Client: My target is an S1 motif domain-containing protein from Actinomycetes, or possibly one domain of it, and my binder is a nanobody.

Target sequence: MSDLTPRRVRGTVTRHEPYGFYVDFGEKAEGVVVVTMVAQDSSESNPPFPAVGAVIDAVLLGYTEIGGEPRLSVRPQDFESLDE

Starting nanobody: EVQLQASGGGLVQAGGSLRLSCAASGSIFHMVVSAWYRQSPGKERELVAKSIRGSTTYADSVKGRFTISNDAAKNTVDLQMNSLKPEDTAVYYCNAGFVRDTSRGIHLINVWGQGTQVTVSS

This is the structural model for those sequences.
Amino acid sequence: MSDLTPRRVRGTVTRHEPYGFYVDFGEKAEGVVVVTMVAQDSSESNPPFPAVGAVIDAVLLGYTEIGGEPRLSVRPQDFESLDE
Amino acid sequence: EVQLQASGGGLVQAGGSLRLSCAASGSIFHMVVSAWYRQSPGKERELVAKSIRGSTTYADSVKGRFTISNDAAKNTVDLQMNSLKPEDTAVYYCNAGFVRDTSRGIHLINVWGQGTQVTVSS
Repeated sequence: MSDLTPRRVRGTVTRHEPYGFYVDFGEKAEGVVVVTMVAQDSSESNPPFPAVGAVIDAVLLGYTEIGGEPRLSVRPQDFESLDE
Repeated sequence: EVQLQASGGGLVQAGGSLRLSCAASGSIFHMVVSAWYRQSPGKERELVAKSIRGSTTYADSVKGRFTISNDAAKNTVDLQMNSLKPEDTAVYYCNAGFVRDTSRGIHLINVWGQGTQVTVSS
């Protein structure tokens, strides 16, 4: 049974892409933070990415339907939703 | 579906300026790569300017004269062309890459605009 509840994870940024960055957080597959999942305002065109090699916290939102890739967020509001 | 519409071309005297604009329309929201290319008759299409997350690259022939910029509010990518030379005469094409994040996965698309003619007379 997959975990459907968002949760905090910690991992290392492994690479940048124009569309986002990848994080190794200890699971078999790296998670992805898409550019729209970085800043509070998802319309920001160029939010800064953490440096490759940085250790960061992220929110695991779930997994993609195709491929089962972990979907991550570093948006402040996604963290706030966890800290009720 | 995303479409790109280029505008701003025309006829200008050498030393003049033009600003090309390329506007995205459709349901894809996040432009992550943008570029301008040009093609003169009898020559291959060449990259003029490219922007990836604010990091810009220019052809040597246009450095210092052309500036690529994005306007997130208008969903546009522009090319400011200053100190124009007859050698800049070409059809200019915009190109942009977009990302859409869905529960099914990350979708990347690349779209070309129609060309806009720039003619620089001496």

Numbering is sequential along each chain, with no antibody scheme. How does the design sit?

Consultant: Every structure and binding outcome here comes from computation, not experiment. The nanobody's Val32 and Val33 in CDR1 and Ile52 and Arg53 in CDR2 gather around target Pro18, with Arg53 also reaching Asn46, Pro47 and Phe49. In CDR3, Val99, Ile106 and Leu108 cover a hydrophobic patch around target Tyr19 and Val34. Nanobody Asp101 forms a salt bridge with target Arg71, while Ser103 and Arg104 meet the target's Glu65–Ile66 loop.

Client: With that as the baseline, where does the Gly105 to Arg variant land?

Consultant: Above it, in predicted binding. This CDR3 glycine only grazes target Thr64, whereas arginine rests against Ile66, probably using its long aliphatic stem. Neighbouring Arg104 also gains a backbone hydrogen bond with target Glu65. This becomes the baseline.

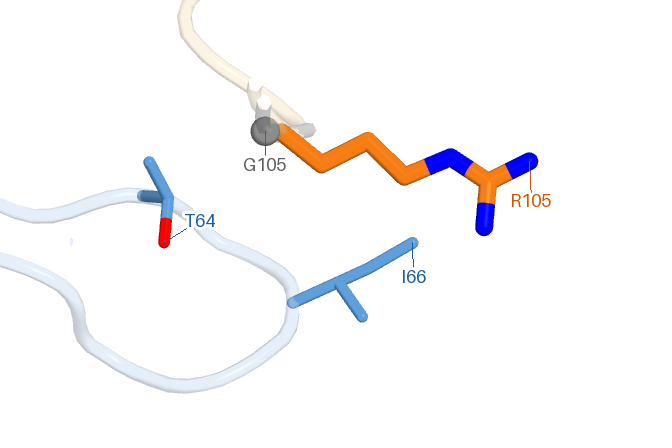
Gly105 to Arg near target Thr64 and Ile66, with the old side chain gray, the new one orange and target residues blue. The close-ups each come from a single predicted structure, whose polar contacts are dashed; the text follows the consensus of the predictions, so the two can differ.

Client: Would Arg53 to Trp be a step backward?

Consultant: Yes, predicted binding worsens sharply. Arginine hydrogen-bonds to target Asn46 and the backbone of Pro47. Tryptophan loses those bonds, though it finds the Pro18 backbone and lies against Val35, Pro47, Pro48 and Phe49. Ring packing apparently cannot replace arginine's flexible, polar reach.

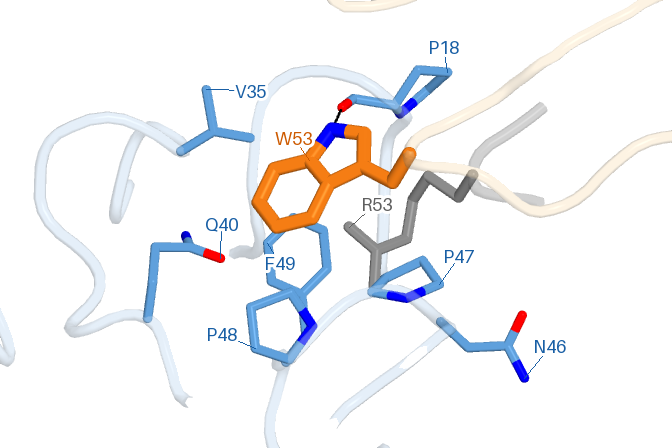
Arg53 to Trp among target Pro18, Asn46, Pro47 and Phe49.

Client: What do Gly54 to Ala, Asp101 to Ser and Ser103 to Ile together do to the complex's strength?

Consultant: They are predicted to weaken it. Ala54 still only brushes target Asn46, and Ser101 reduces the Arg71 salt bridge to a hydrogen bond. Ile103 leaves target Glu65 for Leu61, Gly62 and Arg71. Nanobody Arg105 gains a salt bridge to Glu65, but Arg104 lets go of Ile66. The CDR3 rearrangement may be the cost, though no single mutation can be blamed.

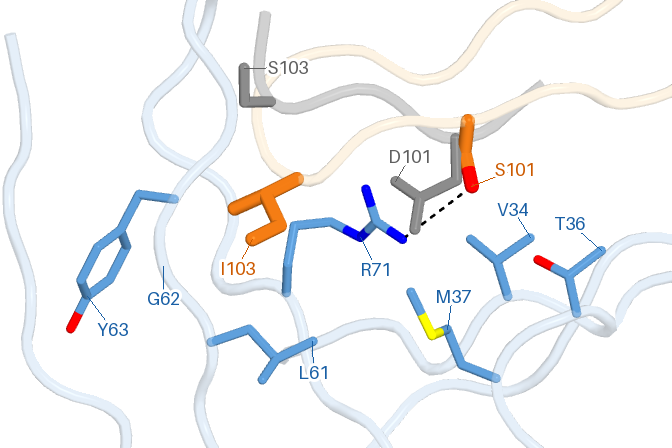
Ser103 to Ile and Asp101 to Ser near target Val34, Leu61, Gly62 and Arg71.

Client: Which direction does binding move with Gly54 to Tyr?

Consultant: It stays about flat in the prediction. Unlike glycine, this CDR2 tyrosine lies against target Asn46 and hydrogen-bonds to its backbone, while nanobody His30 picks up target Ser45. The added contacts bring no clear gain, so the baseline stays.

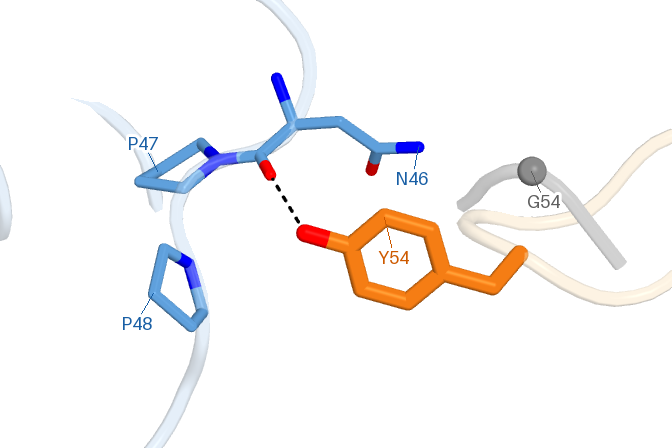
Gly54 to Tyr beside target Asn46, Pro47 and Pro48.

Client: Where does Val33 to Pro with Val99 to Tyr land?

Consultant: Far below the baseline, with no reliable predicted complex. Val33 normally touches target Pro18, and Val99 sits against Tyr19 and Val34. Proline could distort the CDR1 backbone, or tyrosine could crowd the patch; the pair doesn't tell us which.

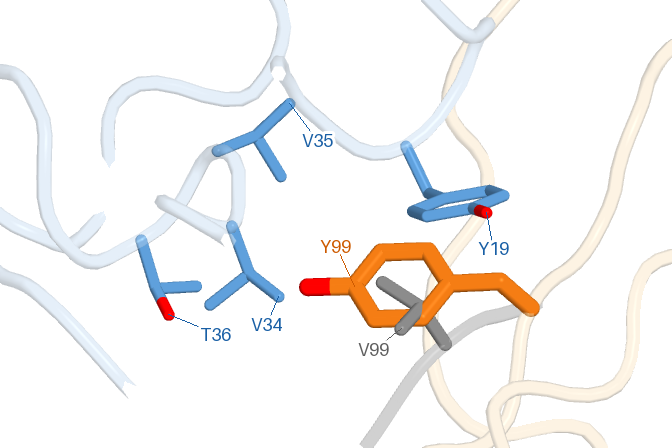
Val99 to Tyr by target Tyr19 and Val34.

Client: Would Gly54 to Ile set the binder back?

Consultant: Yes, predicted binding worsens. Isoleucine makes fuller contact with target Asn46 than glycine does, but lacks the hydrogen bond tyrosine makes. A branched hydrocarbon may suit this polar spot poorly.

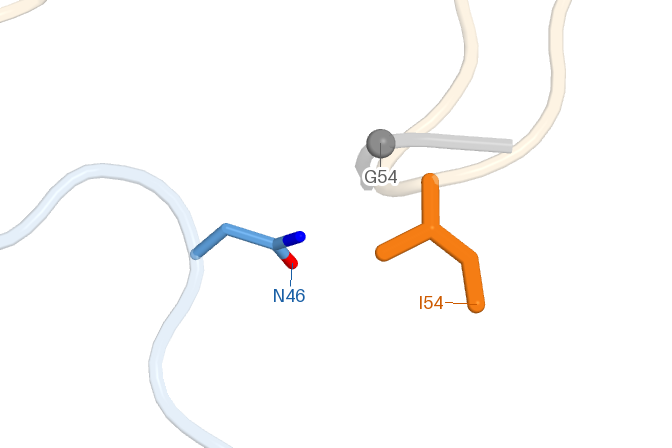
Gly54 to Ile next to target Asn46.

Client: What do Val32 to Leu, Arg53 to Lys and Arg105 to Leu do to the complex?

Consultant: They weaken it greatly in the prediction, leaving no trustworthy pose. The original residues touch target Pro18 and Tyr19, the Asn46 loop, and Ile66, respectively. Lysine keeps the charge but lacks arginine's broad hydrogen-bonding head, which is one possible cause among these changes.

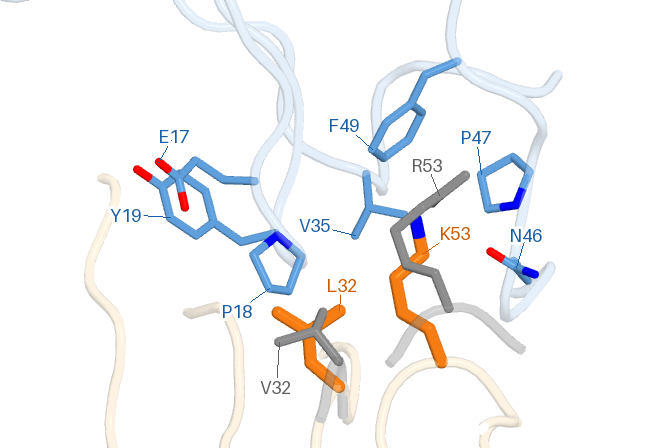
Arg53 to Lys and Val32 to Leu near target Pro18, Tyr19, Asn46 and Phe49.

Client: Which way does binding go with Val32 to Gly, Asp101 to Met and Ser103 to Leu?

Consultant: Steeply downward, with no convincing modelled arrangement. Glycine removes the side chain that meets target Pro18 and Tyr19, methionine cannot form the Arg71 salt bridge, and leucine adds bulk beside Glu65. Any of these could contribute.

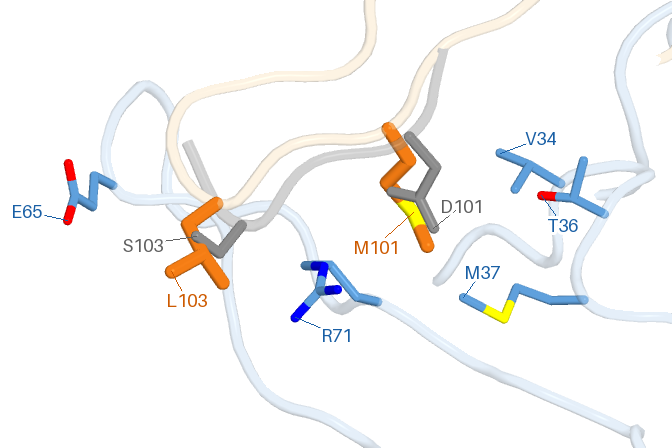
Asp101 to Met and Ser103 to Leu near target Val34, Glu65 and Arg71.

Client: Where does Asp101 to Leu with Leu108 to Ile fall?

Consultant: Far below the baseline; the prediction settles on no dependable pose. Leucine resembles aspartate in shape but offers target Arg71 no charge, while isoleucine shifts the branch point of a side chain touching Tyr19. Their effects can't be separated here.

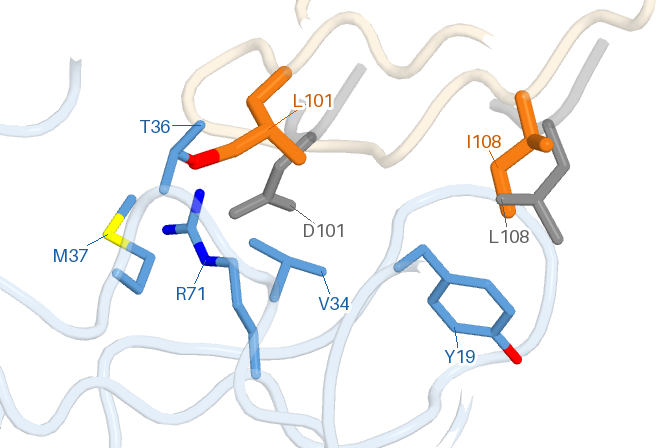
Asp101 to Leu and Leu108 to Ile near target Tyr19, Val34 and Arg71.

Client: Would Asp101 to Thr alone be a step backward?

Consultant: Yes, a large predicted one, with no credible docking. Aspartate touches target Val34 and pairs with Arg71; threonine is small and polar too, but neutral. Lost charge is a likely cause. Since the earlier serine variant still docks, threonine's branching may add to the damage.

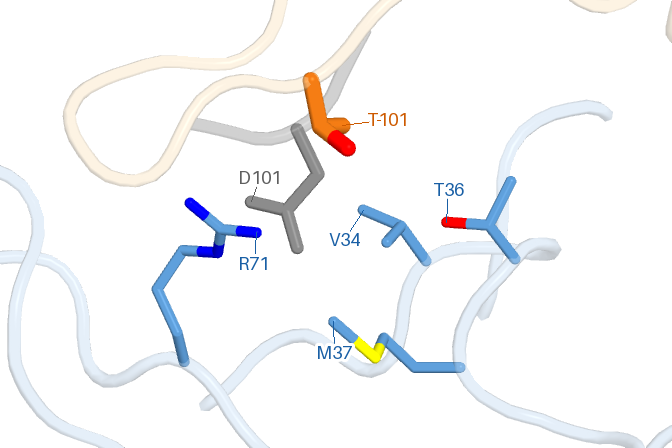
Asp101 to Thr between target Val34 and Arg71.

Client: How do Ile52 to Leu and Ile106 to Val affect the complex's strength?

Consultant: It drops heavily in the prediction, and the placement becomes uncertain. Ile52 rests on target Pro18, and Ile106 on target Val32 and Val34. Both mutations remain hydrophobic, so exact shape or reach seems to matter at one or both sites.

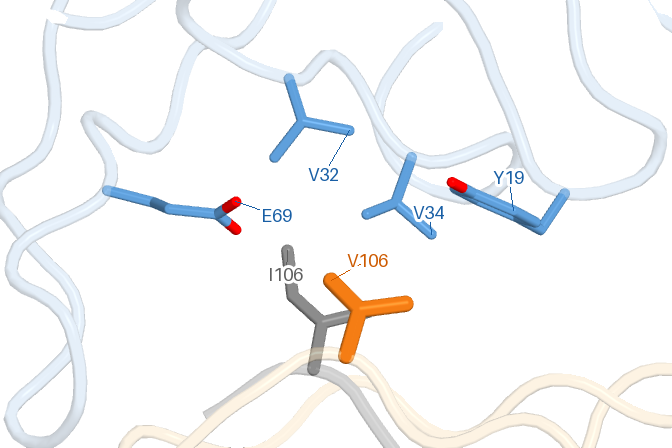
Ile106 to Val by target Tyr19, Val32 and Val34.

Client: Which direction does binding move with Ser103 to Glu and Leu108 to Val?

Consultant: Far downward, as modelled. Glu103 loses the backbone hydrogen bond to target Glu65, perhaps through like-charge repulsion, and the shorter Val108 hardly reaches Tyr19. Despite some new contacts elsewhere, nanobody Val32 comes off Tyr19, and Val99 and Asp101 come off Val34, suggesting that the central packing loosens.

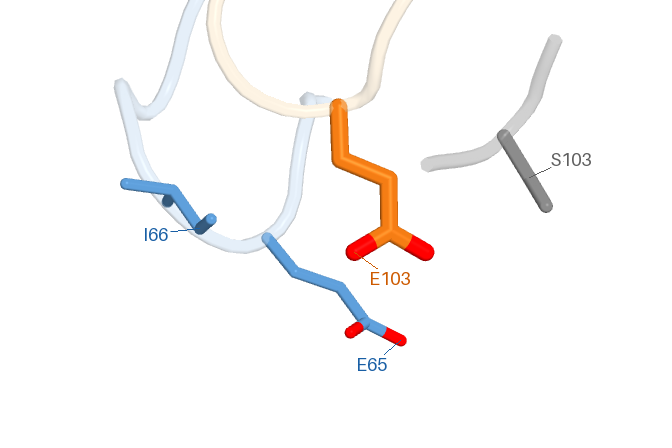
Ser103 to Glu near target Glu65 and Ile66, with the old binder laid onto the new pose.

Client: Where does Gly54 to Tyr with Ser103 to Pro land?

Consultant: Above the baseline in predicted binding, and both mutations carry forward. Tyr54 again engages target Asn46, with His30 reaching Ser45. Pro103 retains serine's backbone hydrogen bond to target Glu65. Tyr54 alone makes little difference, so proline appears to supply the gain, by itself or with tyrosine, perhaps by stiffening CDR3 in its bound shape.

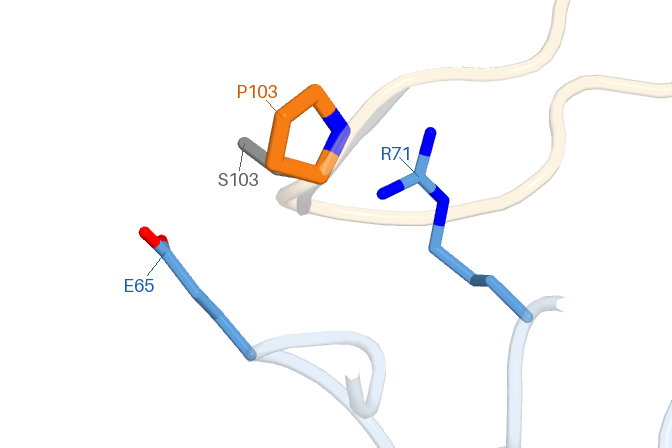
Ser103 to Pro near target Glu65 and Arg71.

Client: Would Arg53 to Asn, Thr102 to Val and Arg104 to Asn be a step backward?

Consultant: Yes, predicted binding worsens greatly, with no well-defined pose. In the baseline, Arg53 spans target Pro18, Asn46, Pro47 and Phe49, Thr102 makes a backbone hydrogen bond to Arg71, and Arg104 lines Glu65 and Ile66. Shortening both arginines plausibly costs reach, but valine may contribute too.

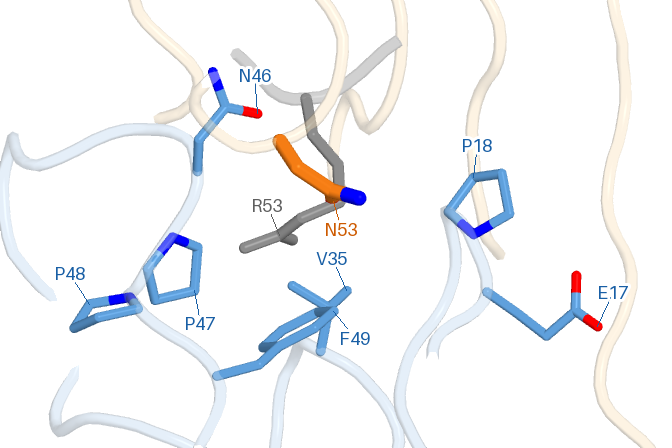
Arg53 to Asn among target Pro18, Asn46, Pro47 and Phe49.

Client: What does Val32 to Thr do to the complex's strength?

Consultant: Nothing notable in the prediction. Threonine has nearly valine's shape and sits against the same target Pro18 and Tyr19, so this CDR1 site seems to tolerate a hydroxyl. The baseline keeps valine.

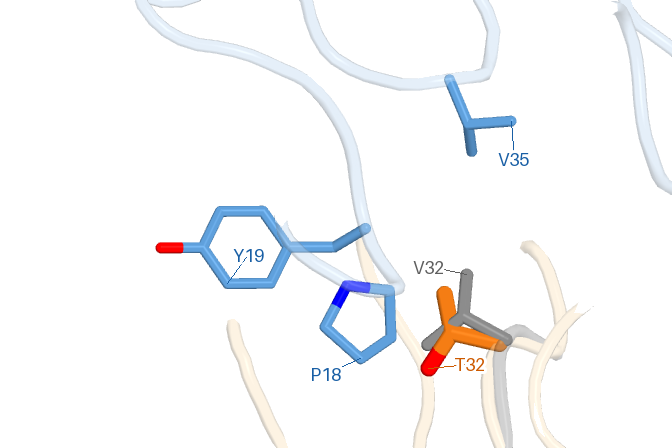
Val32 to Thr against target Pro18 and Tyr19.

Client: Which way does binding go with Arg53 to Asn and Leu108 to Phe?

Consultant: Sharply downward in the prediction. Asn53 keeps a backbone hydrogen bond to target Asn46 but loses Pro18, Pro47 and Phe49. Phe108 still meets Tyr19, as leucine does. Nanobody His30 also loses target Ser45, and Thr102 its bond to Arg71. The shorter residue at 53 is the likelier cause, though it isn't isolated.

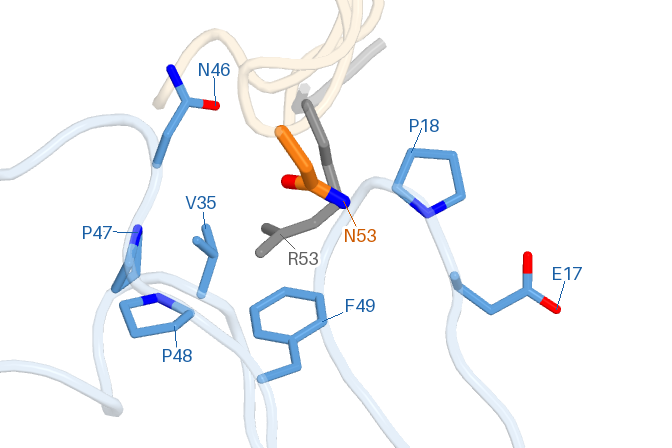
Arg53 to Asn near target Pro18, Asn46, Pro47 and Phe49.

Client: Where does the Asp101 to Tyr variant land?

Consultant: Far below the baseline, as predicted. Tyrosine keeps target Val34 and adds packing against Met37 and Arg71, but the salt bridge goes, along with the hydrogen bonds from nanobody Thr102 to Arg71 and His30 to Ser45. Extra surface seems a poor trade for the charge pair.

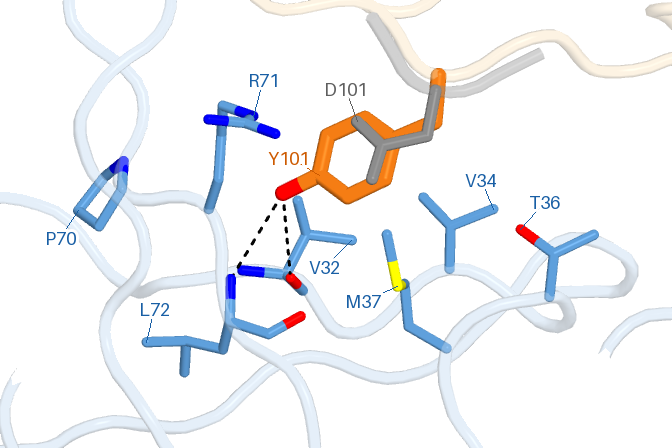
Asp101 to Tyr among target Val34, Met37 and Arg71.

Client: Would Val32 to Thr, Ile52 to Val and Gly97 to Arg be a step backward?

Consultant: No, a predicted step forward, and this becomes the baseline. Thr32 keeps target Pro18 and Tyr19, and the smaller Val52 keeps Pro18. Position 97, at the base of CDR3, has no persistent target contact with either residue. Thr32 alone changes little, so Val52, Arg97 or the combination presumably matters, but the contacts don't explain how.

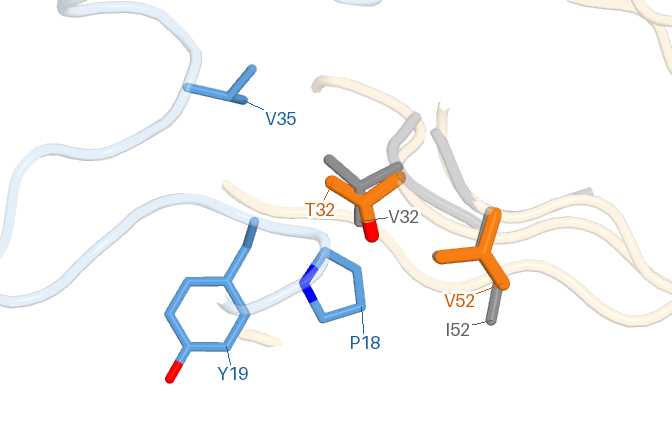
Val32 to Thr and Ile52 to Val near target Pro18, Tyr19 and Val35.

Client: Which design comes out best overall?

Consultant: That last one, carrying Thr32, Val52, Tyr54, Arg97, Pro103 and Arg105. Its predicted binding is far better than the start's, and its interface is modelled with confidence.

Final nanobody: EVQLQASGGGLVQAGGSLRLSCAASGSIFHMTVSAWYRQSPGKERELVAKSVRYSTTYADSVKGRFTISNDAAKNTVDLQMNSLKPEDTAVYYCNARFVRDTPRRIHLINVWGQGTQVTVSS

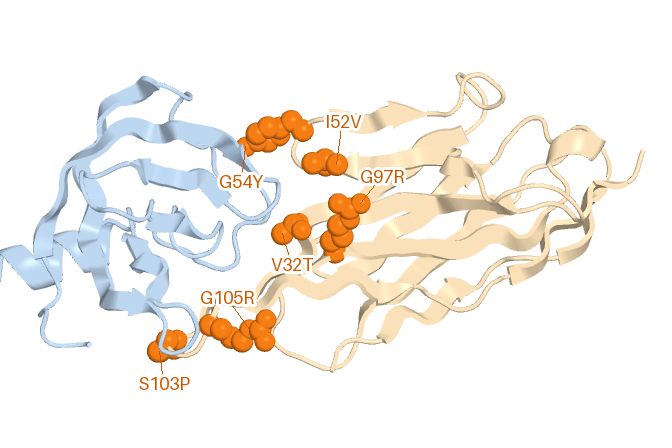
The final complex, with the target pale blue, the nanobody pale orange and side chains that differ from the start as orange spheres.

Client: So what does this target want from a binder?

Consultant: The predictions favor close-fitting, modestly sized side chains over the target's Pro18, Tyr19, Val32 and Val34. On the nanobody, that means valine or threonine at 32, with Val33, Val52, Val99, Ile106 and Leu108, although most of these are varied only in combinations.

The clearest preferences are nanobody Asp101, whose negative charge meets target Arg71, and Arg53, which reaches the Pro47 backbone and Phe49. Every variant replacing either fares worse. Along target Glu65 and Ile66, the predictions favor Pro103, Arg104 and Arg105, combining backbone hydrogen bonds with long side chains that lie against the loop. Tyr54 is compatible with target Asn46, though no gain by itself.

They argue against trading the charged anchors for aromatic bulk, removing the charge at 101, or putting isoleucine at 54. With less certainty, they also discourage glutamate or bulky aliphatic residues at 103. More contact alone does not reliably improve predicted binding here.